Scientist: The target is a winged helix-turn-helix domain-containing protein from Bacillus pseudomycoides.

Target sequence: RGNQATIQEKEPVSETIECLDLKIDPTKRRVFVCGHEIELTVKEFEVLYIMAKHPKQVFSRSQLLEQIWNFEYEGCTNAVTVVMSRLREKLEKHTT

Starting minibinder: MLYYLIYQLYLFGPEGEGIFRKGGKYYLNVDEEELEEFKESTKDVLEKENFEEEFIKAMKEFFEKIAKKRGFSSKKLKKLFKEFEKIKQ

Predicted complex (target, then binder):
């Protein structure tokens, strides 16, 4: 007895992104746009978060497929594009 | 940060010719070669303190370049740019 589990708290909180118009809580997977909580699918959240963590990087479709989809191409044509289009619509809804 | 990220999403329009309208929004298909050109051309811009504003400016110029190269109607491009302006409104 004594699964006194070792400390595995290397990164107890993923990097939270907080600025005037955007808050992303990766631990609870919550996103707030201009003060409004919005709902994203798993893929939409992952894309938004990786782009926000690396604001000085412009991602290619290949990089997104590798990092977010792990090269899983189920049904594969335009998967990245569909997610990006829907994410764009959800974000823009709260800016106007 | 938010507007900057929204502008980046415009780089990923659906496959198709030119500028088209879907769901009340305008989209431009940027192919992977064009995207790589844009990434290379913006490296210095992204190092600036005001990189978000400079990136948006560079992206508009890039879309104008694509439209001219592909022969798109300037009318549709102007409608896309109206969407850009609304993002900051």
């Amino acid at each position: 007895r004594g699964n006194q589990a070792t400390i595995q708290e290397k990164e107890p909180v993923s990097e939270t992104i907080e600025c005037l118009d955007l808050k992303i809580d990766p631990t609870k997977r919550r996103v707030f746009v201009c003060g409004h909580e919005i709902e994203l699918t798993v893929k939409e959240f992952e894309v938004l978060y990786i782009m926000a963590k690396h604001p000085k990087q412009v991602f290619s479709r290949s990089q997104l497929l590798e990092q977010i989809w792990n090269f899983e191409y189920e049904g594969c044509t335009n998967a990245v594009t569909v997610v990006m289009s829907r994410l764009r619509e959800k974000l823009e809804k709260h800016t106007t | 940060m938010l507007y900057y990220l929204i502008y980046q999403l415009y780089l990923f329009g659906p496959e198709g010719e030119g500028i088209f309208r879907k769901g009340g929004k305008y989209y431009l298909n940027v192919d992977e070669e064009e995207l790589e050109e844009f990434k290379e051309s913006t490296k210095d811009v992204l190092e600036k303190e005001n990189f978000e504003e400079e990136f948006i400016k560079a992206m508009k110029e890039f879309f104008e370049k694509i439209a001219k190269k592909r022969g798109f109607s300037s009318k549709k491009l102007k409608k896309l740019f109206k969407e850009f302006e609304k993002i900051k409104q």

Colleague: All structures and binding outcomes here are computed predictions, not assay measurements.

Scientist: The first trial changes the binder with E36->D + E83->K. E36 grazes target S60, and E83 grazes target R88. What happens?

Colleague: Predicted affinity falls. D36 has no lasting contact. K83 forms a salt bridge with target E92, but binder Y26 and Y27 lose hydrogen bonds to target R88 and E89, which may outweigh it.

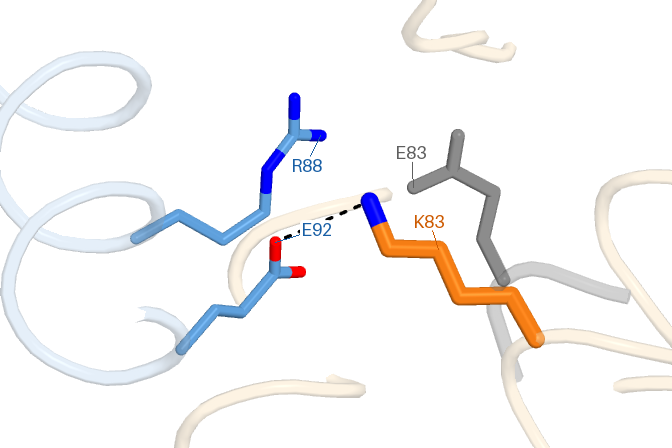
E83->K beside target R88 and E92, with old side chains gray, new ones orange and target residues blue. The close-ups each come from a single predicted structure, whose polar contacts are dashed; the discussion ignores those that don't recur across predictions.

Scientist: And L9->I + K39->P? In the binder's first helix, L9 packs against target M51, M84, L87 and R88. In its second, K39 touches target V58 and hydrogen-bonds to Q63.

Colleague: The pair is predicted to diminish binding, and no reliable pose emerges. Isoleucine's branching may fit that patch poorly, or proline may distort the second helix.

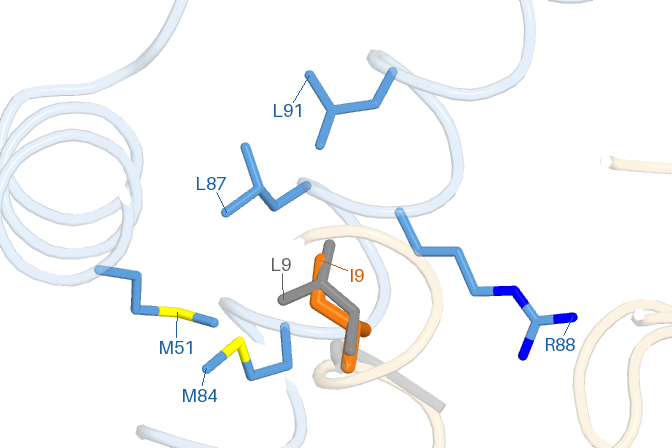
L9->I with target M51, M84, L87 and R88.

Scientist: What about F12->D + E15->R, in a binder loop? F12 rests on target R61, L64 and M84, while E15 brushes N78.

Colleague: Predicted affinity falls sharply, leaving the binder's placement uncertain. Putting a charge where a ring covers greasy side chains is a plausible cause, though R15 could contribute.

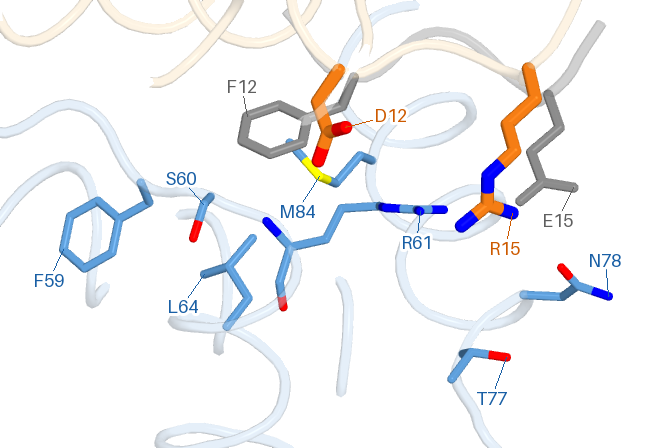
F12->D and E15->R near target R61, L64, N78 and M84.

Scientist: Next is L5->K + I87->H. Binder L5 sits against target M51 and A52, and I87 just reaches target E92 and T95.

Colleague: That is expected to hurt badly. Without a dependable pose, I can only infer that lysine's charge is unwelcome on this nonpolar surface. Histidine's share is unknown.

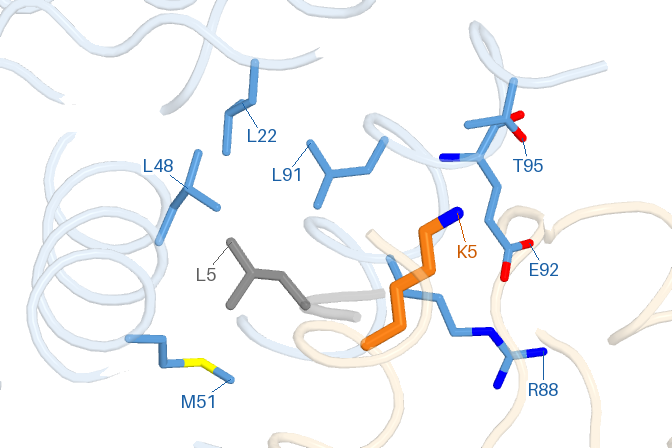
L5->K laid onto the earlier design's pose, near target L48, M51 and L91.

Scientist: Suppose we take L9->K + L35->M + L46->M. Binder L9 occupies the patch around target M84, L35 touches target S60, and L46 touches K56.

Colleague: Predicted affinity drops steeply, with no trustworthy pose. The methionines are mild substitutions, so I suspect the cost of burying lysine among hydrophobic residues.

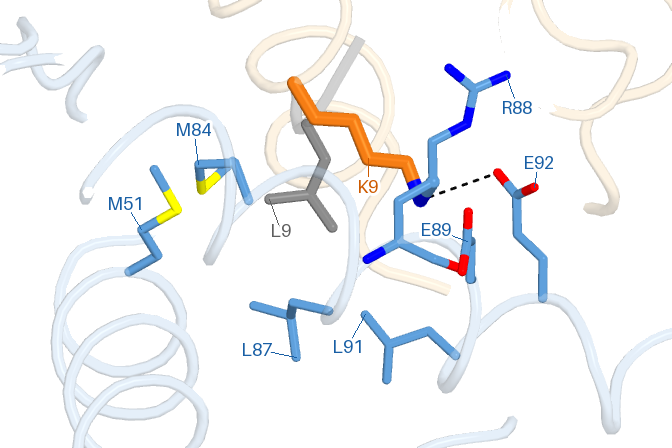
L9->K among target M51, M84, L87 and R88.

Scientist: How about Y3->L + Q89->L? Binder Y3 leans on target T95, and Q89, at the chain's end, has no regular contact.

Colleague: Together they are expected to hurt. L89 reaches target D21 and T95, but L3 holds nothing steadily. Despite some gains elsewhere, binder L2 leaves target L22 and V33, perhaps trading away better hydrophobic packing.

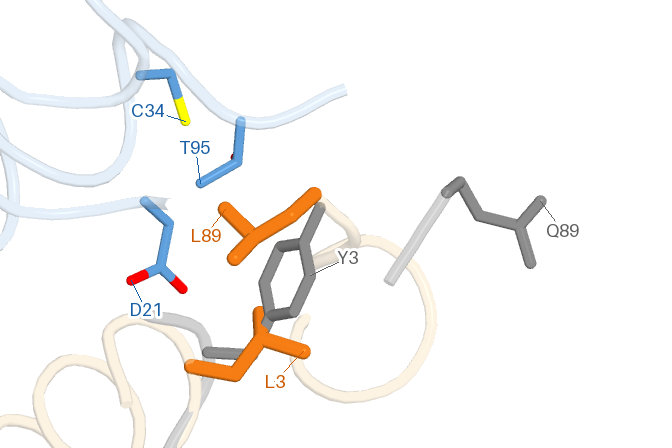
Q89->L and Y3->L near target D21, C34 and T95, with the old binder laid onto the new pose.

Scientist: Then Y10->R + K39->F? Binder Y10 packs against and hydrogen-bonds to target R88 and E92. K39 has its contacts with target V58 and Q63.

Colleague: They are predicted to diminish binding greatly, and the pose is unresolved. Arginine might be repelled by target R88, and phenylalanine cannot replace lysine's hydrogen bond.

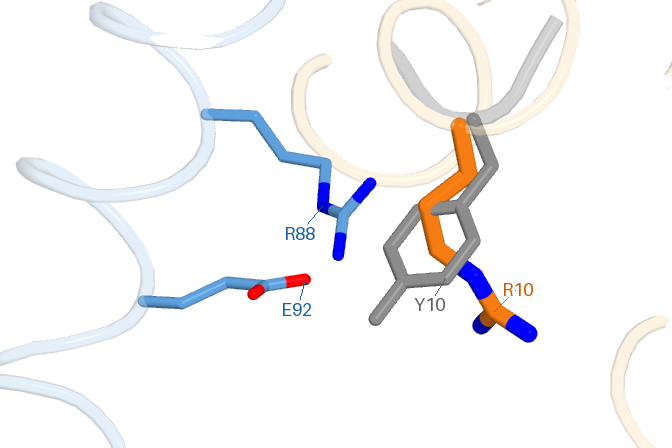
Y10->R beside target R88 and E92.

Scientist: What of Y4->F + K39->R? Binder Y4 packs on target P55 and hydrogen-bonds to its backbone, while K39 again starts at target V58 and Q63.

Colleague: Predicted affinity rises, making this the running best. F4 keeps the P55 packing without the hydrogen bond. R39 keeps lysine's contacts, adds a hydrogen bond to the V58 backbone and touches target S60. Arginine's extra donors probably suit this site, although neither substitution is isolated.

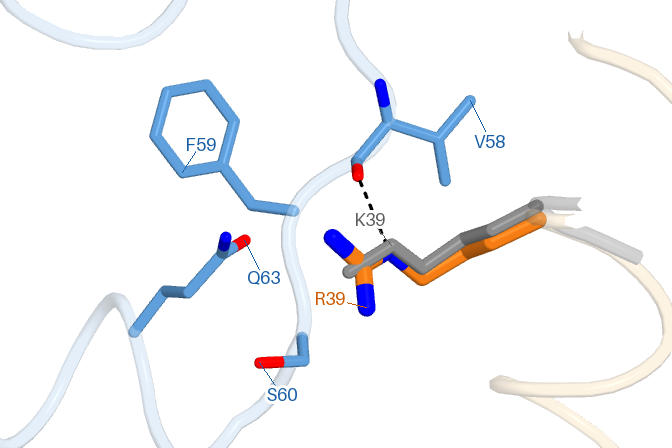
K39->R with target V58, S60 and Q63.

Scientist: Building on that, L11->T + F51->Y? Binder L11 skims target V58 and R61, and F51 lies against K56.

Colleague: Predicted affinity falls a long way. Y51 keeps K56 and hydrogen-bonds to the target's P55 backbone, while T11 has no stable contact. Other contacts shuffle, with binder V30 losing its backbone bond to target R61. Threonine may weaken the first helix, but the contacts don't explain so large a drop.

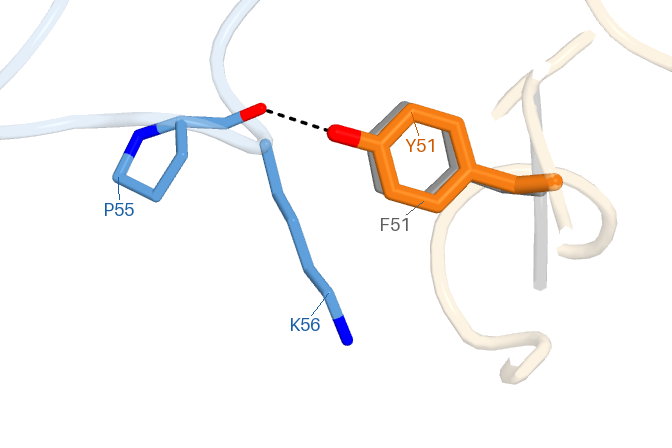
F51->Y beside target P55 and K56.

Scientist: And L35->Q + F55->W? Binder L35 packs on target S60, and F55 on V58.

Colleague: Those are expected to hurt considerably. W55 still meets V58, but Q35 only grazes target F59, S60 and R61. Around R61, binder V30 loses its hydrogen bond and E32 its packing, while G13 and E15 gain polar contacts. Losing leucine or accommodating tryptophan may unsettle this region.

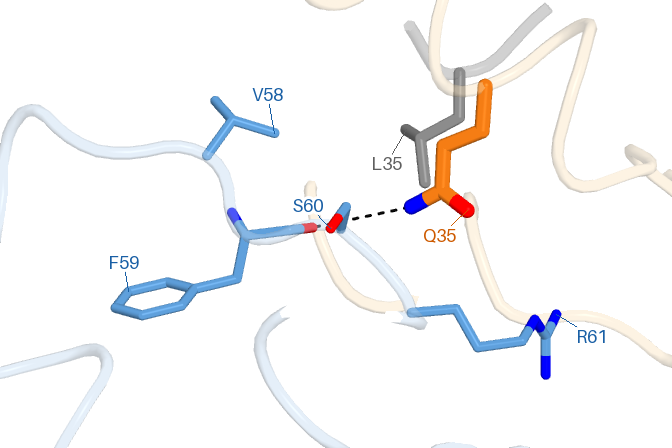
L35->Q near target F59, S60 and R61.

Scientist: Consider E49->D + F51->Q + F55->L. Binder E49 brushes target K56, and the third helix's two phenylalanines cover target K56 and V58.

Colleague: This set is predicted to diminish binding. D49 still brushes K56, but Q51 and L55 make no persistent contact, and binder F4 shifts from target P55 to V58. The rings probably supply reach and surface that their replacements lack.

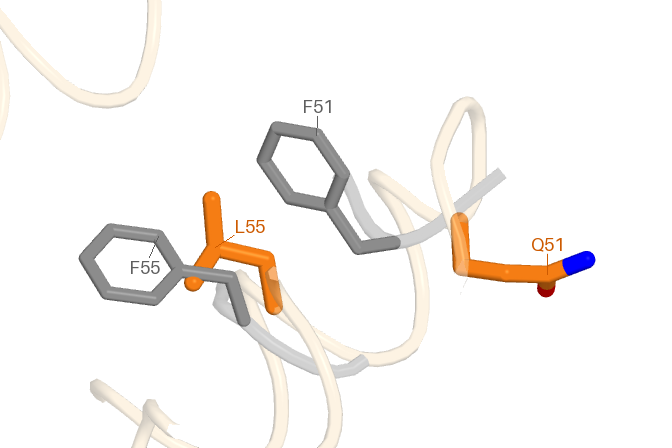
F51->Q and F55->L, with the old binder laid onto the new pose and no target residue near enough to draw.

Scientist: How does M1->R + L5->M + L35->Y fare? Binder M1 touches target I17, C19 and A52, L5 touches M51 and A52, and L35 touches S60.

Colleague: Predicted affinity plunges, and no convincing pose remains. Arginine brings charge to a nonpolar spot and tyrosine adds bulk, but I cannot separate their effects from methionine's.

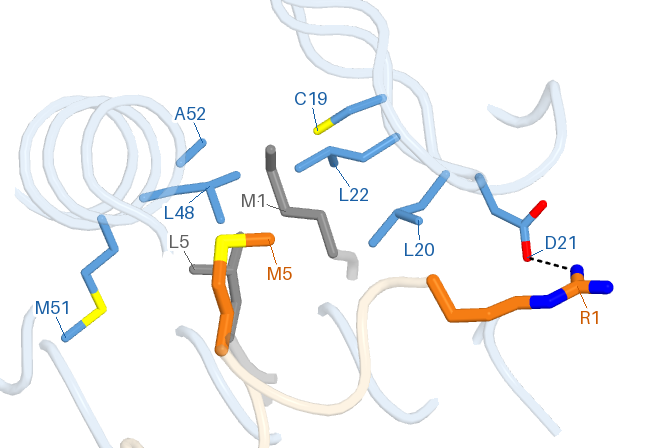
L5->M and M1->R near target C19, M51 and A52.

Scientist: Now K25->R + R70->K + F84->L. Binder K25, on a strand, packs on target R88 and E89 and forms a salt bridge with E92. The other two have no steady target contact.

Colleague: The combination is predicted to boost binding and becomes the running best. R25 keeps the salt bridge and packs on E89 and E92, despite the nearby positive charge of R88. Binder F4 gains target K56 and Q57, and I87 settles on E92. K70 and L84 stay off the interface, so any effect of theirs is presumably indirect.

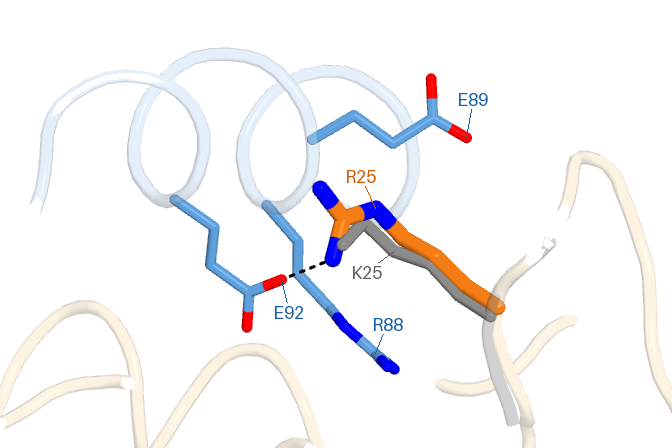
K25->R with target R88, E89 and E92.

Scientist: From there, M59->L + I87->V? Binder M59 has no regular target contact, and I87 rests on target E92.

Colleague: These are expected to help, and both carry forward in the running best. V87 keeps E92, and L59 remains off the interface. Binder Q8 regains target V58, while P14 leaves T81. Such small contact changes don't explain the gain, which might come from the binder's internal packing.

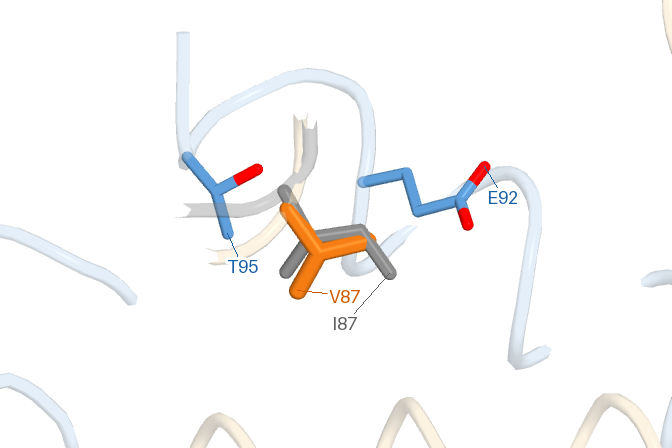
I87->V near target E92 and T95.

Scientist: What about L35->F + K48->N? Binder L35 still sits on target S60, and K48 lightly touches K56.

Colleague: Predicted affinity falls. F35 spreads across target F59, S60 and R61, and N48 still grazes K56. The contacts offer no clear cause, but touching more of the target evidently needn't mean a better fit.

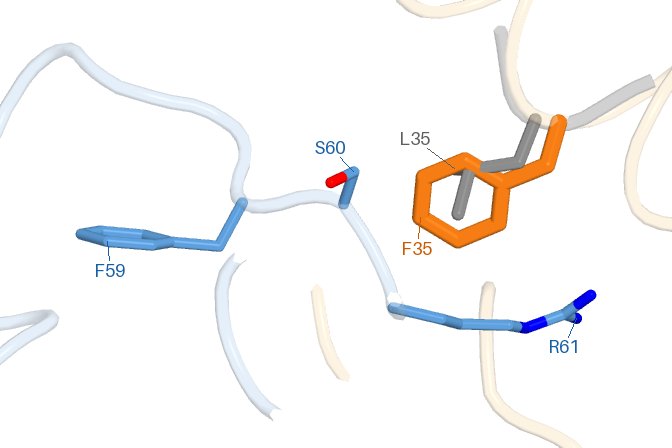
L35->F with target F59, S60 and R61.

Scientist: And L35->F + R39->Q? Besides L35's contact with target S60, binder R39 packs on V58 and S60 and hydrogen-bonds to Q63 and the V58 backbone.

Colleague: That pairing is expected to hurt. F35 covers target V58, F59 and S60. Q39 retains the hydrogen bonds but loses S60. Phenylalanine features in both of these setbacks, so it may be too bulky here, though it never appears alone.

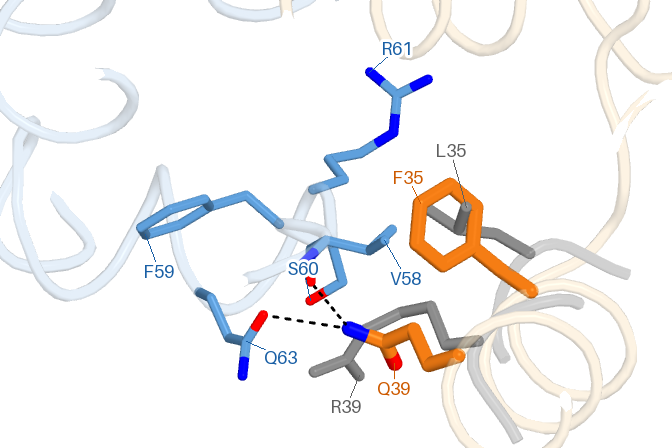
R39->Q and L35->F near target V58, F59, S60 and Q63.

Scientist: Which design is best overall?

Colleague: The one carrying Y4->F + K25->R + K39->R + M59->L + R70->K + F84->L + I87->V. Its predicted affinity is far above the starting design's, and its modelled interface is confident.

Final sequence: MLYFLIYQLYLFGPEGEGIFRKGGRYYLNVDEEELEEFRESTKDVLEKENFEEEFIKALKEFFEKIAKKKGFSSKKLKKLFKELEKVKQ

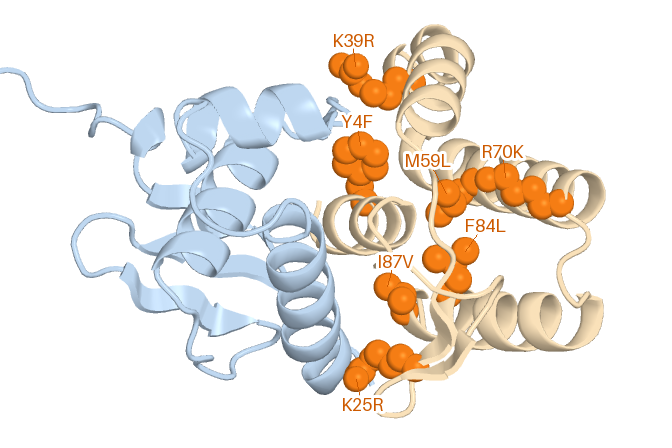
The final complex, with the target pale blue, the binder pale orange and side chains that differ from the start as orange spheres.

Scientist: So what does this target want from a binder?

Colleague: With the caveat that substitutions always come in groups, the predictions favor a hydrophobic center. Binder L5, I6, L9 and F12 cover target M51, A52, L64, M84, L87 and L91, with M1 and L2 extending the patch. Aromatic rings at binder positions 4, 51 and 55 suit the target loop from P55 to V58, and leucine at 35 suits S60.

Around that center, they favor polar partners: binder R39 for the target's V58 backbone and Q63, Y10 and R25 for target E92, and binder E32 and E83 for target R61 and R88. They argue against charges at binder positions 1, 5, 9 and 12, proline within a helix, extra bulk at 35, and adding a polar contact at the expense of existing ones.